Designing a minibinder against ribonuclease VapC

The surface of interest on the bacterial ribonuclease VapC comprised a short loop near the N terminus, the helices on either side of it, and one face of a helix from farther along the chain. It mixed aliphatic side chains with charged ones, most of them basic.

The target sequence: MIILDTNIVSQLMTKPDAVALAWLDRQPWTSLWTTAITVLEIRSGLAIMPGGRRQSDRKAAFDRLIEKNFESRILPFDHAAAEETASLIGARKRAGRPGDLRDAMISGIALAQRATLATRNVRHFDDLTVPVVDPWHA

The starting binder, 76 residues long: ETEEEFFQRLFEEFAEEVKRSGKSLRKAKVDFIKENGLEGDLKAWAFGVRFIRDNILDGDEEAYEEFLHMDADDDQ

The two are predicted to dock like this:
Amino acid sequence: MIILDTNIVSQLMTKPDAVALAWLDRQPWTSLWTTAITVLEIRSGLAIMPGGRRQSDRKAAFDRLIEKNFESRILPFDHAAAEETASLIGARKRAGRPGDLRDAMISGIALAQRATLATRNVRHFDDLTVPVVDPWHA
Amino acid sequence: ETEEEFFQRLFEEFAEEVKRSGKSLRKAKVDFIKENGLEGDLKAWAFGVRFIRDNILDGDEEAYEEFLHMDADDDQ
């Protein structure tokens, strides 16, 4: 199980490059997941965009990505994820490294699932007990 | 028709368009995906990259590396 963070999903939705596509193709497609947190971030970003062709094109691209590529493999932010997230927030605050809440929530989902986290910001997640990989340098 | 058989048939059409149009591979790929409504279909895009490697650039590792480099630069 590999969880793609919001930045990866957003980049693949708008500008999928050959390096990232080659990495994705080396993974079993059924192993690739996103999260309800990523859905929230992308959908809310679309909701605040001015109406028009750009907004509708991005909405359609995201709908296709979820339906065809993830086949609705969207991990919920559940009770186990909330416990992991709370623990991570506490540890980060004690270390003087408070971070973004949404990054902590995605991390909590990955910890609860014992899943690999894919992100371009590997150093932001160097305190996780699950593997963290950058598809562009993997 | 399986998904892979569909992609094979689809990208065979792409190869003919590349020959006919004289477009760069990057431009032809972007246009073809848009024309066929494949935006956000990462499986189609990933198949397309393999198809280019194996069927358009066949045996030319240097040309494939140049294609990968140019395509990646569009994200920056």

Nothing here was measured; all structures and effects on binding were computational predictions. A script made each candidate by editing the incumbent, the best design so far. The starting binder could not be placed on the target with any confidence.

With V49Q present, the binder's predicted hold tightened greatly. The glutamine, in binder helix 3, lay against target A18 and hydrogen-bonded to its backbone. Valine's side chain cannot make that bond, which may explain why the binder now settled into place. This candidate became the incumbent.

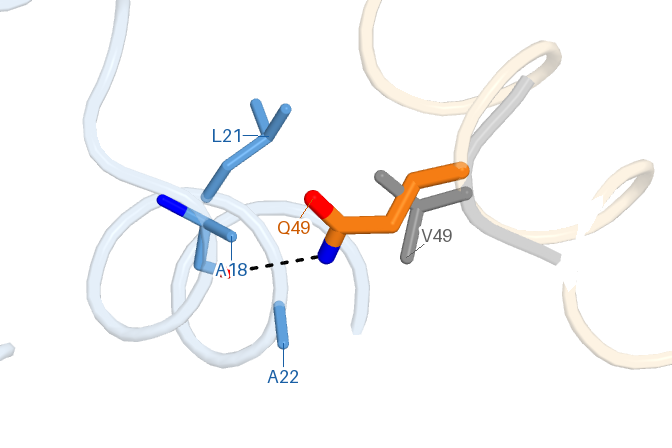
V49Q near target A18, L21 and A22, with the old side chain gray, the new one orange and target residues blue. Dashes in these pictures mark polar contacts in a single prediction; the text counts only contacts that most of the models share.

The K34E+N36Q change, in helix 2, helped predicted binding and was kept. Neither original residue had steadily touched the target. E34 now formed a salt bridge with target K15, while Q36 stayed uninvolved. The charge reversal seemed the likelier cause, though the edits were never separated and contacts also shifted elsewhere.

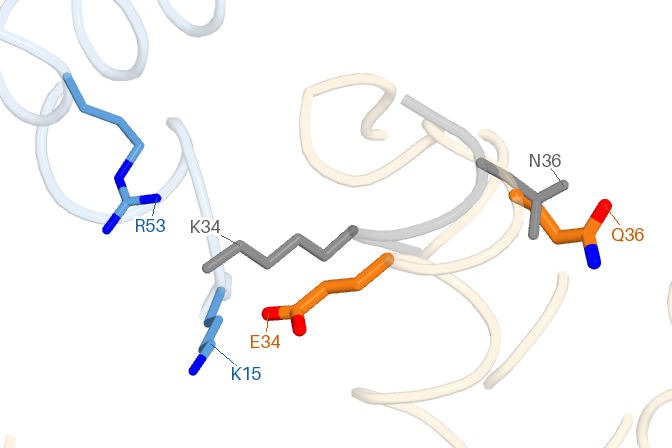
K34E+N36Q, shown with target K15 and R53.

Following L42F+A46K, in helix 3, the binder was predicted to bind far more weakly. F42 kept the leucine's contacts with target L12 and N69 but traded P16, W29 and L65 for L21 and L24. K46 still met target D25 but lost the alanine's contact with L21. Two larger side chains may have crowded this face of the helix, and the pair was dropped.

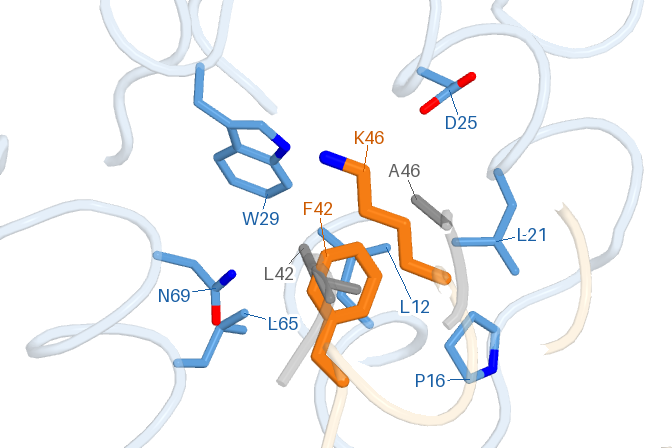
L42F+A46K among target L12, P16, L21, D25, W29, L65 and N69.

H69M pushed predicted binding downward and was discarded. The histidine, in helix 4, had rested on target V19, which the methionine only grazed. A flat ring apparently covered that valine better than a flexible chain did.

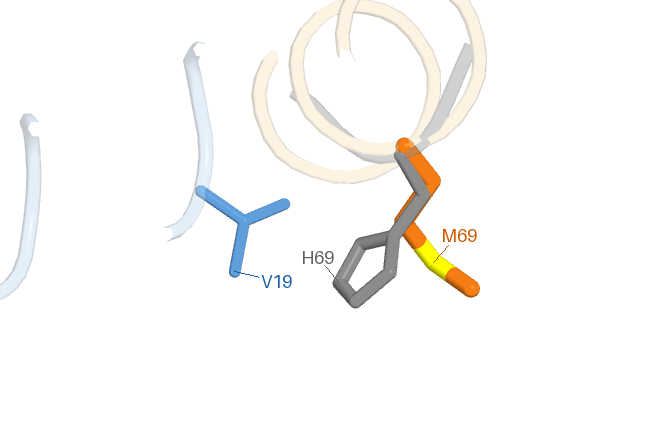
H69M beside target V19.

With D41N in the loop before helix 3, the modelled hold stayed about the same, so the incumbent stood. The aspartate's hydrogen bond to target N69 vanished, as did binder L42's backbone bond to that residue and its contact with target L65. These interactions seemed to contribute little on balance.

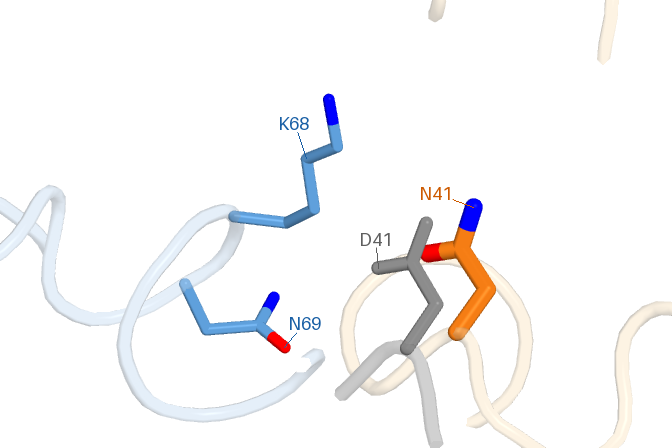
D41N near target K68 and N69.

The A46N+Q49L change badly hurt predicted binding and was rejected. A46 had touched target L21 and D25, and Q49 had bonded to the backbone of target A18; now no reliable placement emerged. Losing that bond would fit the behaviour of the original valine, but the larger residue at binder position 46 could have shared the blame.

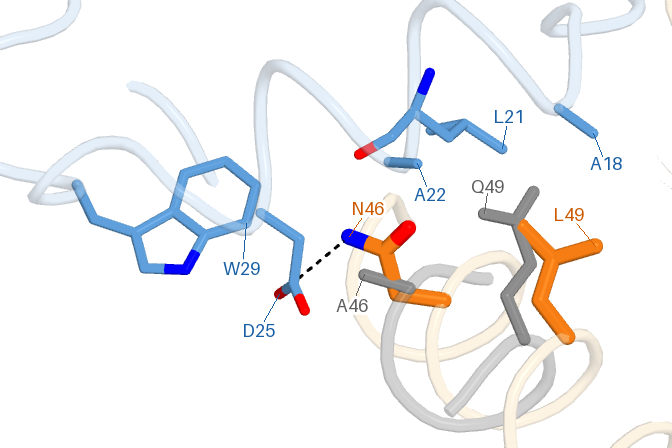
A46N+Q49L with target A18, L21, A22, D25 and W29.

Following K29F, in helix 2, the binder was expected to bind more strongly, and it became the incumbent. Neither lysine nor phenylalanine made lasting contact with the target. Elsewhere, the backbone of binder G40 gained a hydrogen bond to target R64, while binder L42 and Q49 shed some interactions. The contacts did not clearly explain the gain.

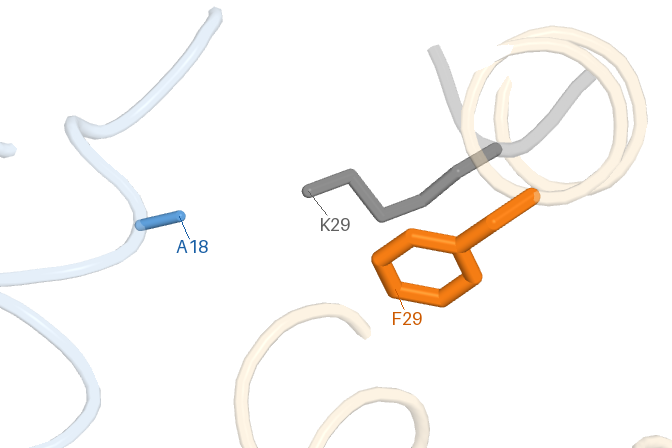
K29F, shown with target A18.

L42T moved predicted binding essentially nowhere and was not adopted. The leucine had nestled among target L12, P16, L21, W29 and N69, whereas the threonine hydrogen-bonded to the backbone of L12 and leaned on L65 and N69. Binder E39 also gained a backbone bond with target K15. The new contacts plausibly offset the lost hydrophobic packing.

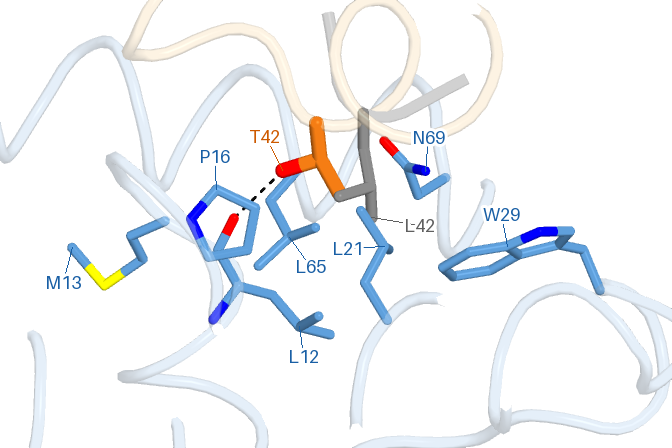
L42T among target L12, M13, P16, L21, W29, L65 and N69.

Once A46S was present, the computed hold loosened, so alanine stayed. Serine kept the contacts with target L21 and D25 and even added a hydrogen bond to D25. Perhaps that bond did not repay the cost of stripping water from a hydroxyl beside a leucine.

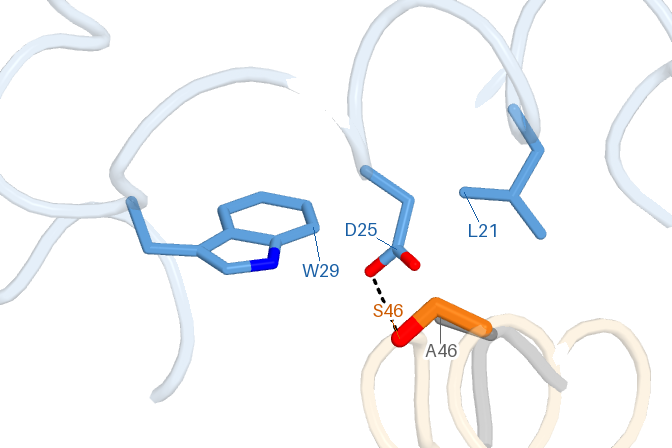
A46S near target L21, D25 and W29.

The V30W change, in helix 2, hurt predicted binding and was dropped. Tryptophan touched target K15 just as valine had, finding no new partner. Hydrogen bonds around the binder's loop rearranged and binder R50 stopped packing against target D25, suggesting that the added bulk disturbed the fit.

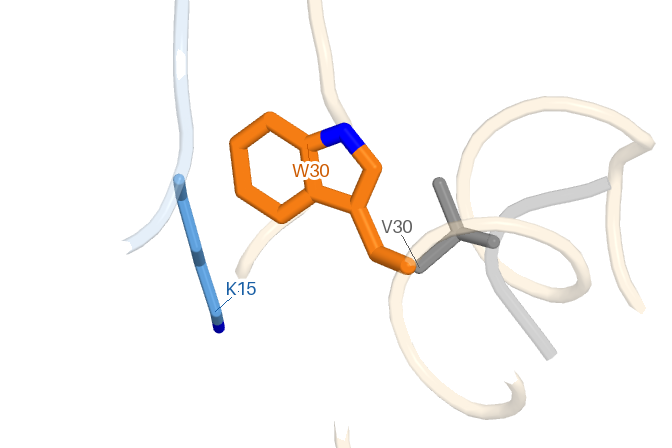
V30W beside target K15.

Following R50A, the binder was predicted to bind more weakly. The arginine, in helix 3, had lain against target D25 and formed a salt bridge with it, while alanine made no consistent contact. That pairing presumably mattered, and arginine was retained.

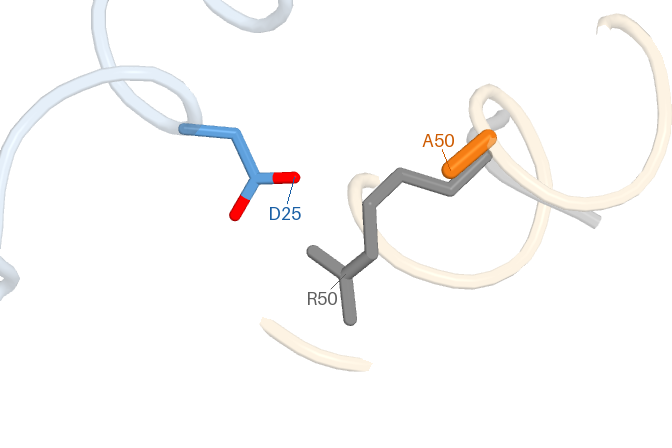
R50A beside target D25.

E3I+K43Y left computed binding basically where it was, and the incumbent remained. In helix 1, isoleucine gave up the glutamate's salt bridge with target K68; in helix 3, tyrosine met target W29 as the lysine had. Either that bridge was worth little or the two edits cancelled out.

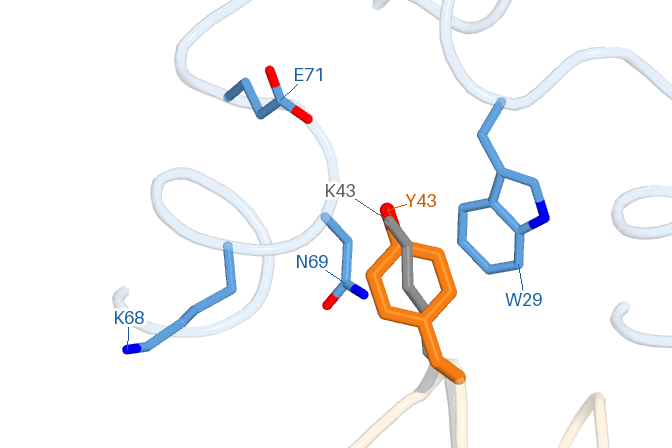
K43Y with target W29, K68, N69 and E71.

With M70Q in place, the predicted hold hardly changed. Neither side chain, in the loop after helix 4, engaged the target steadily, so there was probably little to gain or lose. The edit was not kept.

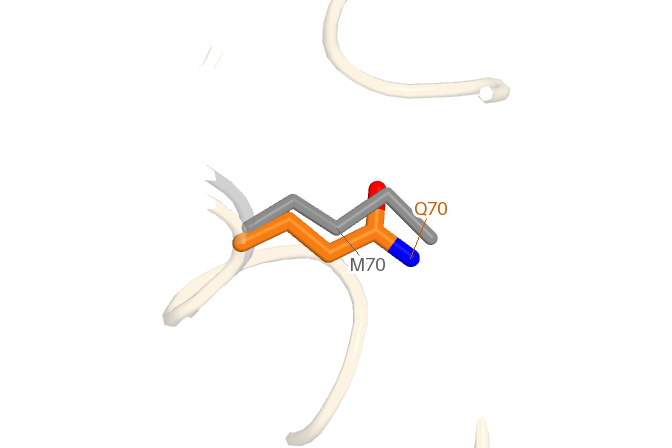
M70Q, with no target residue close enough to draw.

The G40I+Q49H+L68E change hurt predicted binding severely and was rejected. In the loop, I40 reached target R64 and L65 and exchanged the glycine's backbone bond to R64 for one to N69. H49 still touched target A18 but lacked the glutamine's hydrogen bond. In helix 4, E68 kept target A18 but lost A22, putting a charge where leucine had covered two alanines. Any of the three could have contributed.

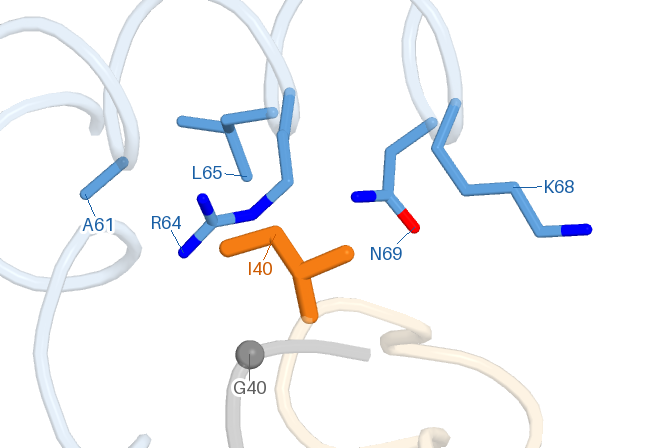
G40I near target A61, R64, L65, K68 and N69.

Following E39G+W45Y, modelled binding was weaker, and the incumbent stood. The loop glutamate had only brushed target T14, and glycine made no steady contact. In helix 3, tryptophan had spanned target K15 and P16, whereas tyrosine met P16 and L21. The smaller ring, a floppier loop, or both may have been responsible.

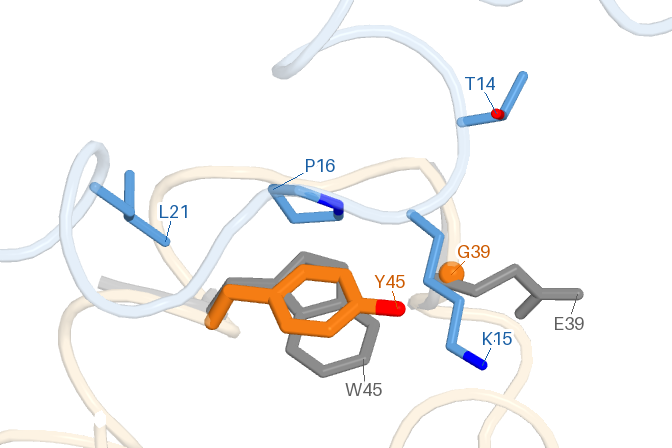
E39G+W45Y with target T14, K15, P16 and L21.

V18S+L42T+A72P pushed predicted binding upward, and all three edits were kept. T42 again replaced much of the leucine's packing with a bond to the backbone of target L12, and binder E39 settled against target T14 and bonded to the backbone of K15. Binder positions 18, in helix 1, and 72, in the tail, had no steady target contact before or after. Since L42T alone had been neutral, the gain presumably needed one or both of these edits, perhaps through an effect on the binder's own conformation.

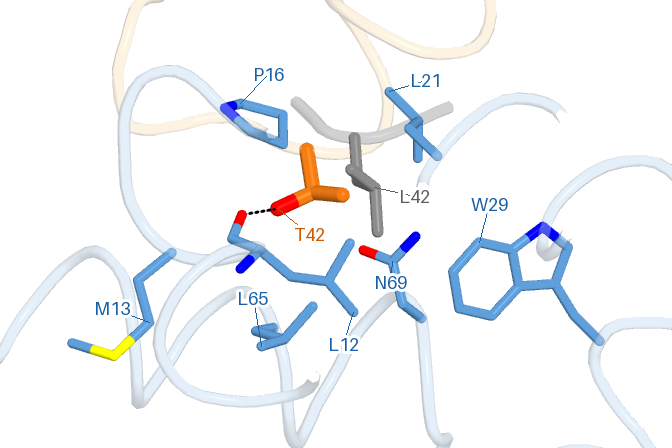
L42T, shown with target L12, M13, P16, L21, W29, L65 and N69.

That candidate was the best overall, predicted to bind far better than the start and with a confidently modelled interface. It carried V18S+K29F+K34E+N36Q+L42T+V49Q+A72P.

Its sequence: ETEEEFFQRLFEEFAEESKRSGKSLRKAFVDFIEEQGLEGDTKAWAFGQRFIRDNILDGDEEAYEEFLHMDPDDDQ

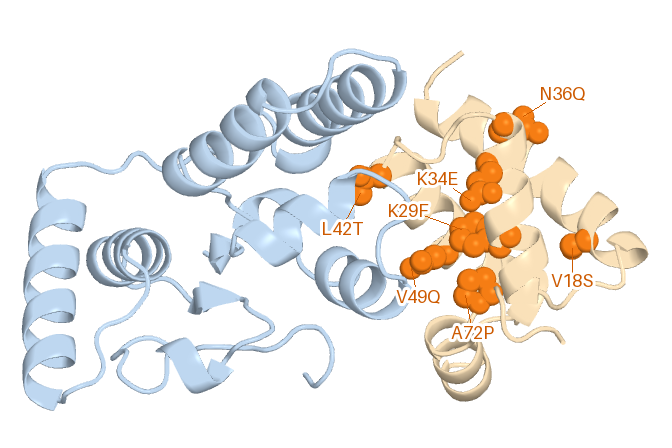
The final complex, with the target pale blue, the binder pale orange and side chains that differ from the start as orange spheres.

The predictions favored an interface built around binder helix 3. The clearest preferences were a glutamine at 49 to reach the backbone of target A18, a small nonpolar alanine at 46 against target L21, and an arginine at 50 to pair with target D25. Position 42 accepted either leucine or threonine, and in helix 4 histidine at 69 suited target V19 better than methionine did. Evidence from combined edits also pointed, less firmly, to glutamate at 34 facing target K15, tryptophan at 45 over target K15 and P16, and leucine at 68 on target A18 and A22. Binder E39 and G40 supplied backbone hydrogen bonds, and binder E61 and E65, never edited, formed salt bridges with target R26.

The predictions argued against larger or more polar residues at binder position 46, tryptophan at 30, and replacements at 49 that gave up its hydrogen bond. They also favored judging the fit as a whole: an added hydrogen bond could accompany a loss, and a residue with no steady target contact, such as binder F29, could bring a gain.